Reshaping a minibinder for a Streptomyces DUF6193 protein

Our target is a DUF6193 family natural product biosynthesis protein from Streptomyces, possibly just one domain of it, and our binder has 68 residues.

Target: MSAHQTMICQEVIFDDGQQCPHNHGMTNTVEAAWHEVLTTTGEPRRPEGSPLAAPFAELVLVAHAEPLLRQLYPWTGMWELHFSRCTEIRHTWDIPYIGTLADGRYYVEGPSRTSPRIAETDSAQAAVAMVIDRLPPHCCPAFIGNAEELAAYEIRRHVATCR

Starting design: MSEELYEAMDDIVYYLMMGDEEKMKDAIRDAVENGITREDLEDAAKDHIFQQSALQLVMDALDELEAQ

This is the structural model for those sequences.
Amino acid sequence: MSAHQTMICQEVIFDDGQQCPHNHGMTNTVEAAWHEVLTTTGEPRRPEGSPLAAPFAELVLVAHAEPLLRQLYPWTGMWELHFSRCTEIRHTWDIPYIGTLADGRYYVEGPSRTSPRIAETDSAQAAVAMVIDRLPPHCCPAFIGNAEELAAYEIRRHVATCR
Amino acid sequence: MSEELYEAMDDIVYYLMMGDEEKMKDAIRDAVENGITREDLEDAAKDHIFQQSALQLVMDALDELEAQ
Repeated sequence: MSAHQTMICQEVIFDDGQQCPHNHGMTNTVEAAWHEVLTTTGEPRRPEGSPLAAPFAELVLVAHAEPLLRQLYPWTGMWELHFSRCTEIRHTWDIPYIGTLADGRYYVEGPSRTSPRIAETDSAQAAVAMVIDRLPPHCCPAFIGNAEELAAYEIRRHVATCR
Repeated sequence: MSEELYEAMDDIVYYLMMGDEEKMKDAIRDAVENGITREDLEDAAKDHIFQQSALQLVMDALDELEAQ
């Protein structure tokens, strides 16, 4: 009998609390997001490009190489690299982010939009290390869902781990 | 890019991430009322938003507000 029958049996076994769409078939969501950002930063949209493009592309490569950060959902805008603990809008904004400066250096900032700047450095590795040092506990892997669903999941997980 | 365009785009990206579509649209309207063109906003979004699904949400908002 074909693989089709095997798939049906597995689906029945996993239909209890694990058939939530956020868990099934979504393990690739985070890696697909990193692939998109890596691809986009490696291929300039305009022929002239931006002076921020090469430093930003290096930043994304360095961040993706880190086991903890590659498990988080990457979000980009305004030549900044953000890390969300969830894969869908509304994203979390509780991890410091890294941006690029006009002179090719990096800034580390956040987690909140109004937080003072943490540092400036010419090293993508140093910037990424500063984010890793400031990760919330138990923040990985990114939750398949939005921030509200993540909060509900964390409550259930806390109850399950408390005696 | 001008300071005004940068600030508008910074707000647009922020509200997009926070799921506040109405405030994102308010940021677009305010930029247009201050003389920033649709072309300026479109070009800035394409330069500064690398994820296609996010860029598409901004482009859809630009189209919606232009039609009003």

The binder sits on the target in two places. Helix 1 lies across target M78, W75 and W93, with its D10 and D11 forming salt bridges to target R113. The end of helix 3, the following loop and the start of helix 4, binder residues 46 to 52, run along the target's strand from P74 to G77 and reach target E36, R45, R46 and W79.

Every structure and binding effect here comes from computation, and none has been measured. Each trial makes its swaps on the current lead, the best design so far, and is compared with it.

1. We begin with G19->Y/Q52->R, which comes out behind in the prediction. At the start of helix 4, R52 keeps the backbone hydrogen bond to target E36 and adds a salt bridge. Loop residue 19 only grazes target I89 and R90, before and after. The contacts don't explain the loss, and we keep the starting design.

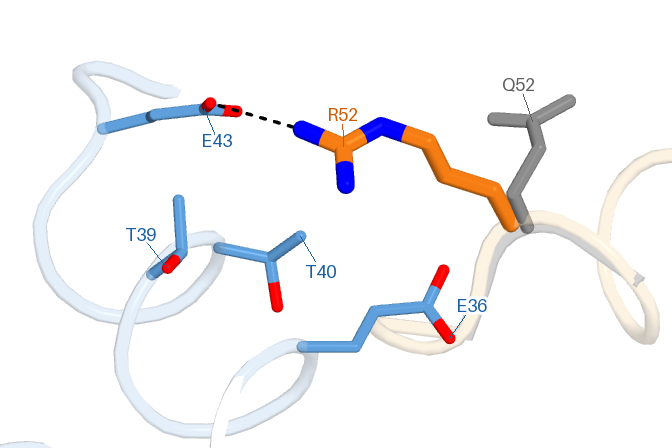
Q52->R near target E36 and T40, with the old side chain gray, the new one orange and target residues blue. Here and below, any dashes link polar atoms that lie close in one sampled model; the discussion ignores those that don't recur across predictions.

2. H48->Y/F50->Y is a far poorer predicted binder. Y48, ending helix 3, still packs against target M78 and W79 but lacks the histidine's hydrogen bonds. In the loop, F50 nestled among target T40, T41, F56, T76 and W79, whereas Y50 keeps only T76 and loses the backbone hydrogen bonds. Neighboring contacts go too, suggesting that the loop is unseated.

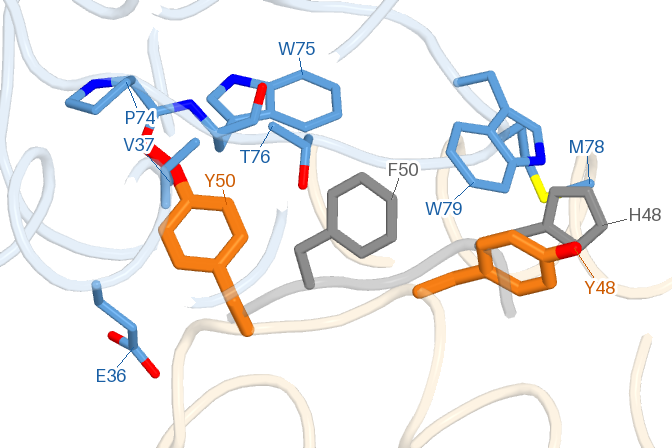
H48->Y/F50->Y with target W75, T76, M78 and W79.

3. With Y14->D/Q51->F, predicted binding is greatly reduced. Y14 on helix 1 rested against target W93 and R113, while Q51 in the loop hydrogen-bonded to the backbone of target P74 and T76. Aspartate offers little packing surface, and a phenyl ring cannot make those bonds. The model finds no reliable placement for this binder, so there are no new contacts to read.

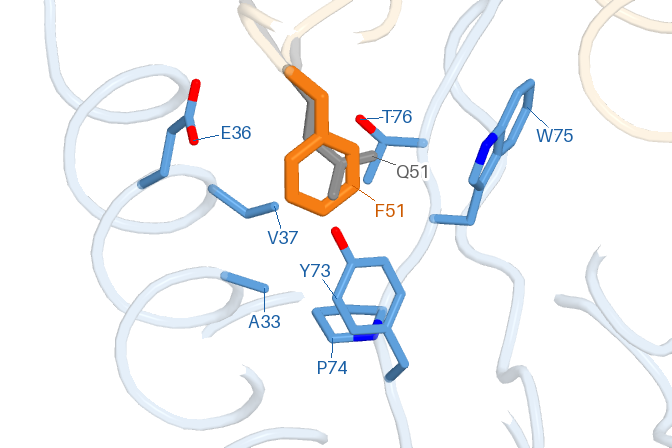
Q51->F with target E36, V37, P74 and T76.

4. D10->A/Y14->Q, both on helix 1, is expected to reduce affinity. A10 cannot form the salt bridge to target R113, and the one from binder D11 goes as well. Q14 still touches R113 but leaves target W93. Lost charge pairing, lost aromatic packing or both could be responsible.

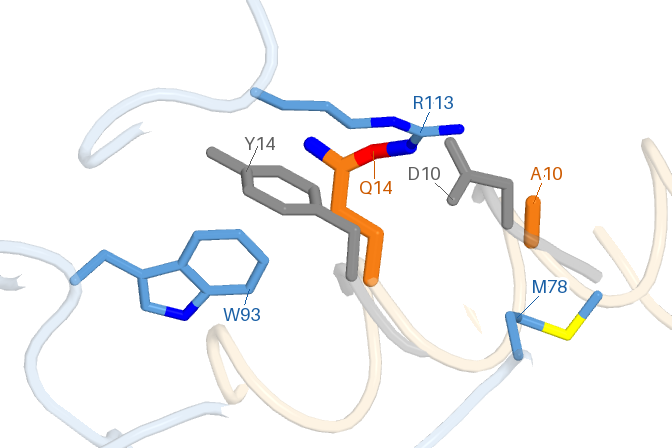
D10->A/Y14->Q with target M78, W93 and R113.

5. H48->Y/Q52->N comes out ahead in the prediction and becomes the current lead. Y48 again gives up hydrogen bonds while packing against target M78 and W79. N52 keeps the backbone bond to target E36, and its shorter amide now bonds to both E36 and target R45, plausibly fastening the start of helix 4. Notice that Y48 also appeared in trial 2, so its partner swap matters.

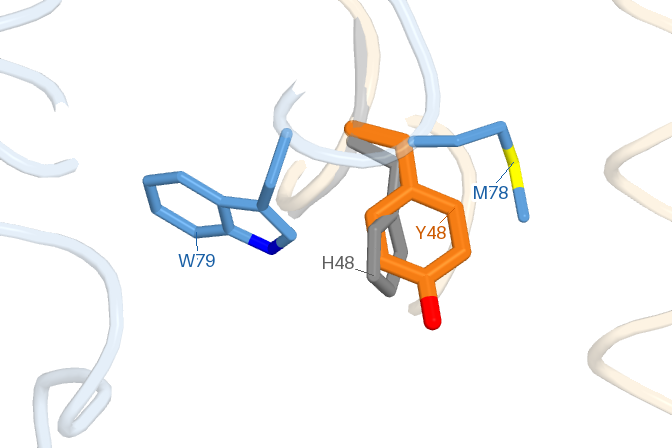
H48->Y with target M78 and W79.

6. Next is D10->V/N52->Q, a poorer predicted binder. Valine drops the salt bridge to target R113 and makes only glancing contact. Q52, one carbon longer than asparagine, loses the side-chain bonds to target E36 and R45. Each swap removes polar contacts, and we cannot divide the cost between them.

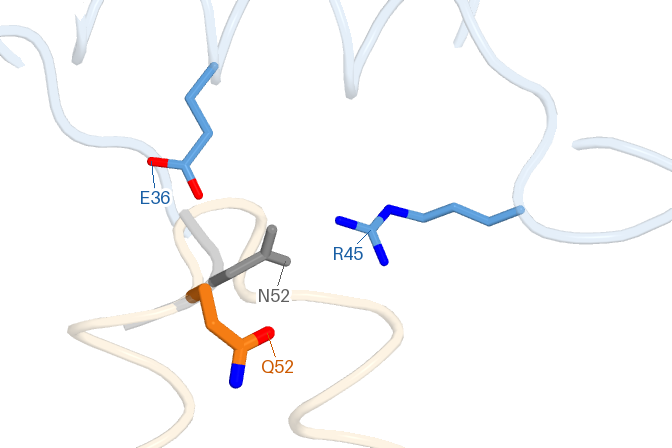
N52->Q with target E36 and R45.

7. L16->M/L57->Y is predicted to destabilize the complex. These leucines, on helices 1 and 4, only brush target I89. M16 does the same, and Y57 finds no lasting contact. So little changes at the interface that the cause may lie in the binder's own packing.

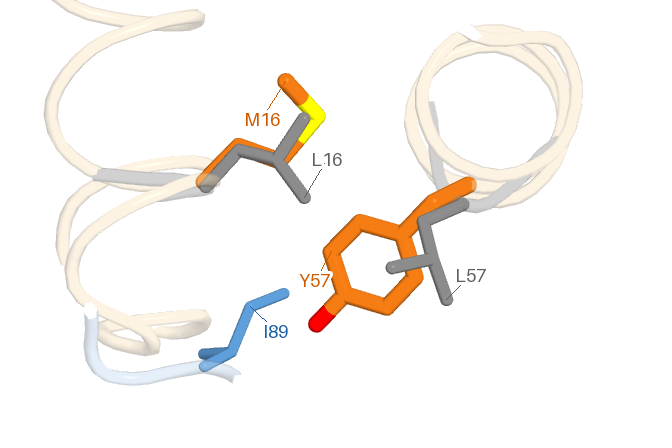
L16->M/L57->Y with target I89.

8. For D47->E/F50->K, predicted binding is improved, and both swaps are carried forward. On helix 3, the longer E47 keeps the salt bridge to target R46 and also reaches target W79, packing and hydrogen-bonding there. K50 gives up the ring's packing against target T40, T41 and F56 but retains backbone bonds to T40 and T76. Its aliphatic stem lies against T76 and W79, apparently replacing part of the ring. Binder Q51 also gains a bond to target Y73.

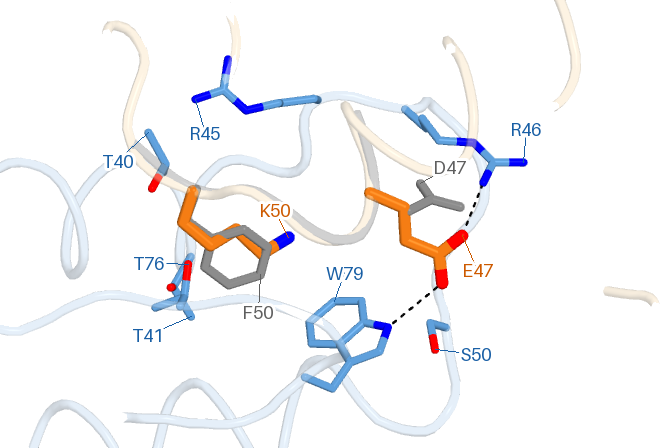
D47->E/F50->K with target T40, R46, T76 and W79.

9. Q51->K/L55->K falls far behind in the prediction. Q51 fitted against target E36, V37 and W75 and bonded to Y73 and the P74 backbone; K51 hardly reaches E36 or Y73. On helix 4, K55 loses the leucine's packing against target R45, perhaps through charge repulsion. Binder K50 also loses its backbone bonds, so the disturbance spreads along the loop.

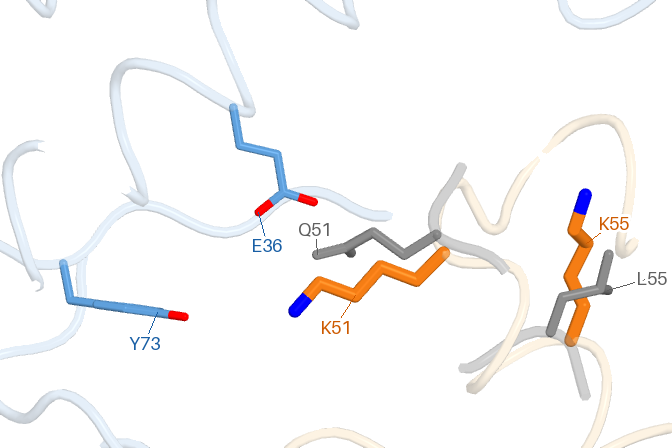
Q51->K/L55->K with target E36 and Y73, the old binder laid onto the new pose.

10. Y48->H/N52->Q is expected to reduce affinity sharply. This undoes trial 5 on the newer lead. H48 regains a backbone bond with target M78 but leaves G77, and Q52 loses the side-chain bonds to target E36 and R45. Hydrogen bonds from binder E47 and K50 disappear too, suggesting that these positions support one another.

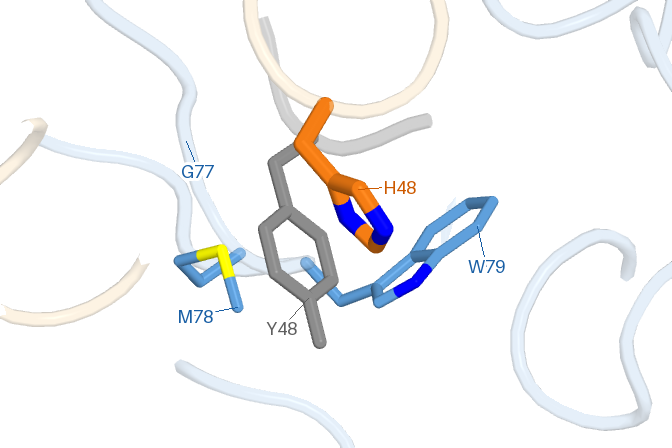
Y48->H with target G77, M78 and W79.

11. E47->Y/K50->Q leaves predicted binding essentially unchanged. Y47 trades the salt bridge to target R46 for contact with target S50, and stays against W79. Q50 also packs against W79 and bonds to target T76 and R45, while binder residues 51 and 52 lose some bonds. Gains and losses seem to cancel, and the current lead stays.

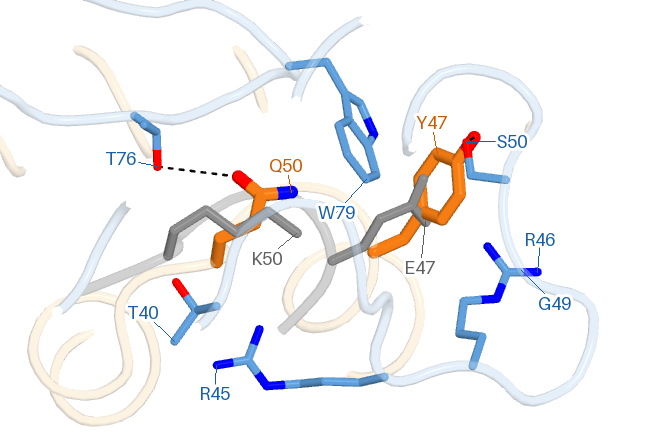
E47->Y/K50->Q with target R46, S50, T76 and W79.

12. E47->Y/K50->D is a much poorer predicted binder. Y47 sits much as it just did, and the only sequence difference from trial 11 is at position 50, so we can attribute the drop to aspartate. D50 gains a salt bridge to target R46 and bonds to T76, but no longer packs against W79. A short, charged side chain probably covers this partly nonpolar spot badly.

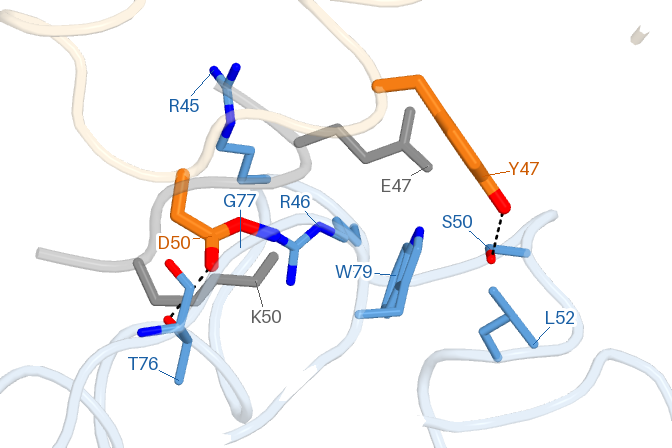
E47->Y/K50->D with target R46, S50, T76 and W79.

13. With G19->E/K46->Q, the design comes out far behind in the prediction. K46 on helix 3 lay against target R45, and Q46 has no consistent partner. Loop residue 19, formerly near target I89 and R90, now forms a salt bridge with R45. The binder has taken a different pose, so this bridge is no simple addition to the old interface.

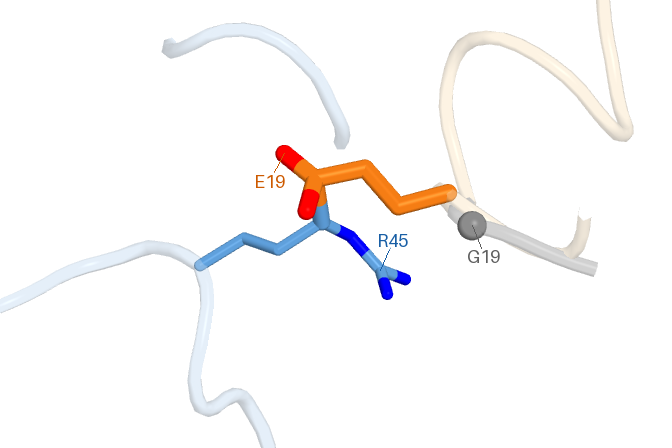
G19->E with target R45, the old binder laid onto the new pose.

14. Y48->F/Q51->N is predicted to stabilize the complex, giving us a new current lead. F48, lacking the hydroxyl, keeps its packing against target G77, M78 and W79 and adds backbone bonds to T76 and G77. The shorter N51 leaves target E36, V37 and Y73, stays against W75, and bonds to the backbone of both P74 and T76. Together they appear to seat the binder more snugly along the target's strand.

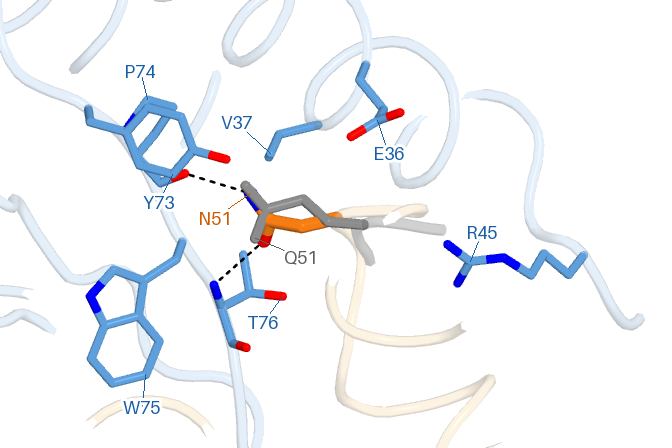
Q51->N with target Y73, P74, W75 and T76.

15. After I49->A/K50->Y, predicted binding is about the same. The loop rearranges: A49 moves its backbone bond from target R45 to T76 and packs against W79. Y50 touches target G77 in place of the lysine's broad contact with V37, T40, T76 and W79. Tyrosine at 50 is thus tolerated in this setting, perhaps because alanine takes over some contacts. Neither swap is kept.

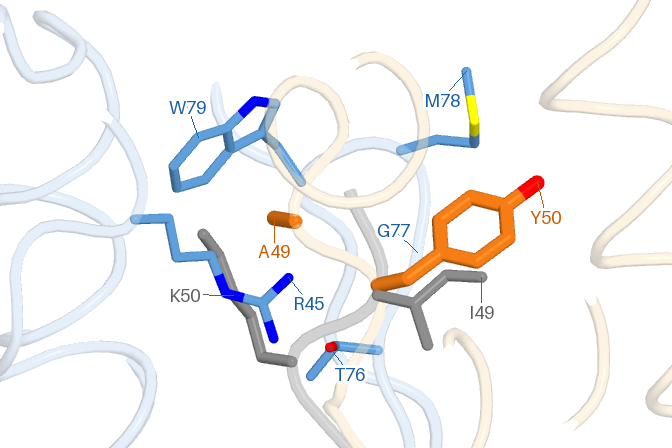
I49->A/K50->Y with target R45, T76, G77 and W79, the old binder laid onto the new pose.

16. L16->A/F48->K is expected to weaken binding severely. Alanine shortens the helix 1 side chain that now packs against target I89, and lysine puts a charge where a ring covered target G77, M78 and W79. No dependable pose emerges, so lost hydrophobic packing is only a likely explanation.

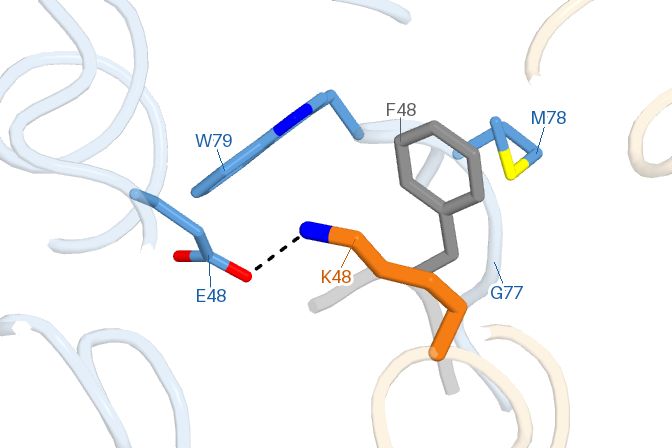
F48->K with target G77, M78 and W79.

17. E47->Y/F48->L comes out far behind in the prediction. Y47 packs against target R46 and W79 and bonds to the S50 backbone, but loses the glutamate's bond to W79. L48 still touches target M78 and W79, yet leaves G77, and its backbone bonding shifts from T76 and G77 to M78. Since Y47 was tolerated in trial 11, suspicion falls on losing the flat ring, though the background differs.

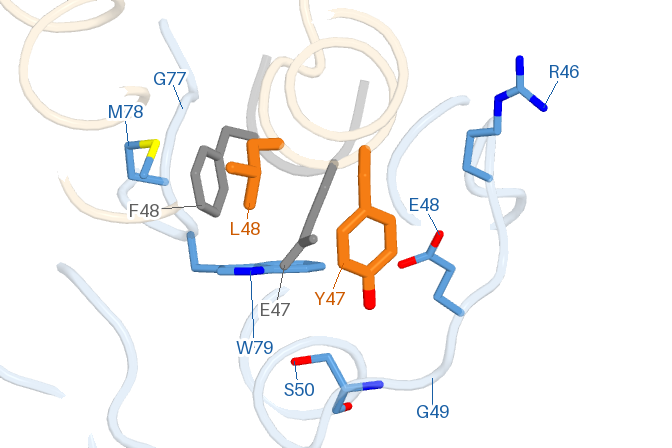
E47->Y/F48->L with target R46, S50, M78 and W79.

18. I49->P/N52->P is a far poorer predicted binder. I49 bonded through its backbone to target R45, and N52 to target E36. Proline has no backbone NH and restricts the chain, and at 52 it also removes the amide that bonded to E36 and R45. That may be why the model cannot settle on a pose.

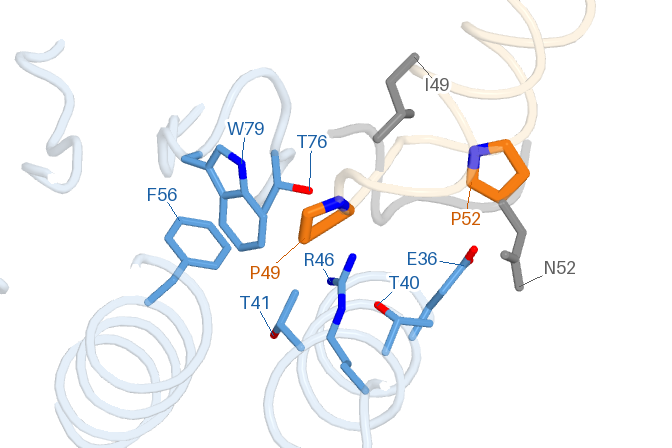
I49->P/N52->P with target E36, T40, T76 and W79.

The best design overall is the one from trial 14, which differs from the start by D47->E/H48->F/F50->K/Q51->N/Q52->N. It is a far better predicted binder, with a confidently modelled interface.

Final design: MSEELYEAMDDIVYYLMMGDEEKMKDAIRDAVENGITREDLEDAAKEFIKNNSALQLVMDALDELEAQ

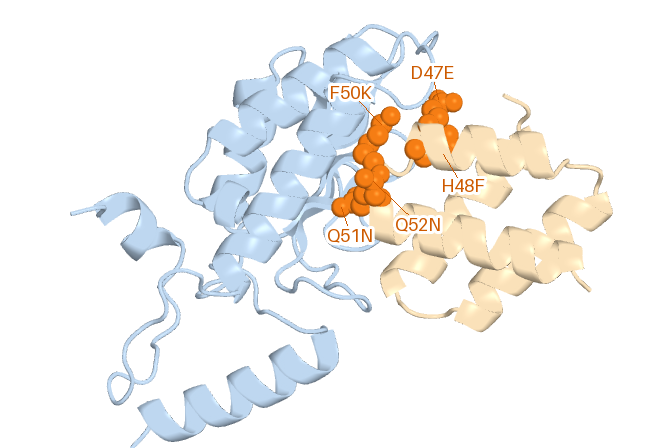
The final complex, with the target pale blue, the binder pale orange and the side chains that differ from the start as orange spheres.

So what does this target want? Bearing in mind that the swaps came in pairs, the predictions favor a close fit of binder residues 47 to 52 along the target's P74 to W79 stretch. Position 48 does best with an aromatic ring, phenylalanine in the final design, over target G77, M78 and W79. Short amides suit 51 and 52, with asparagine bonding to the target's P74 and T76 backbone from 51 and to its E36 and R45 from 52. Positions 47 and 50 are more flexible: glutamate and lysine, or tyrosine and glutamine, both supply side chains long enough to lie against target W79.

On helix 1, the predictions favor keeping acidic D10 and D11 beside target R113, aromatic Y14 against target W93, and leucine at 16. They disfavor aspartate at 50, and pairs of swaps that bring lysine or leucine to 48, lysine or phenylalanine to 51, or proline to 49 and 52. Finally, avoid judging a swap by a new salt bridge alone: those from binder R52, D50 and E19 all appear in poorer predicted binders.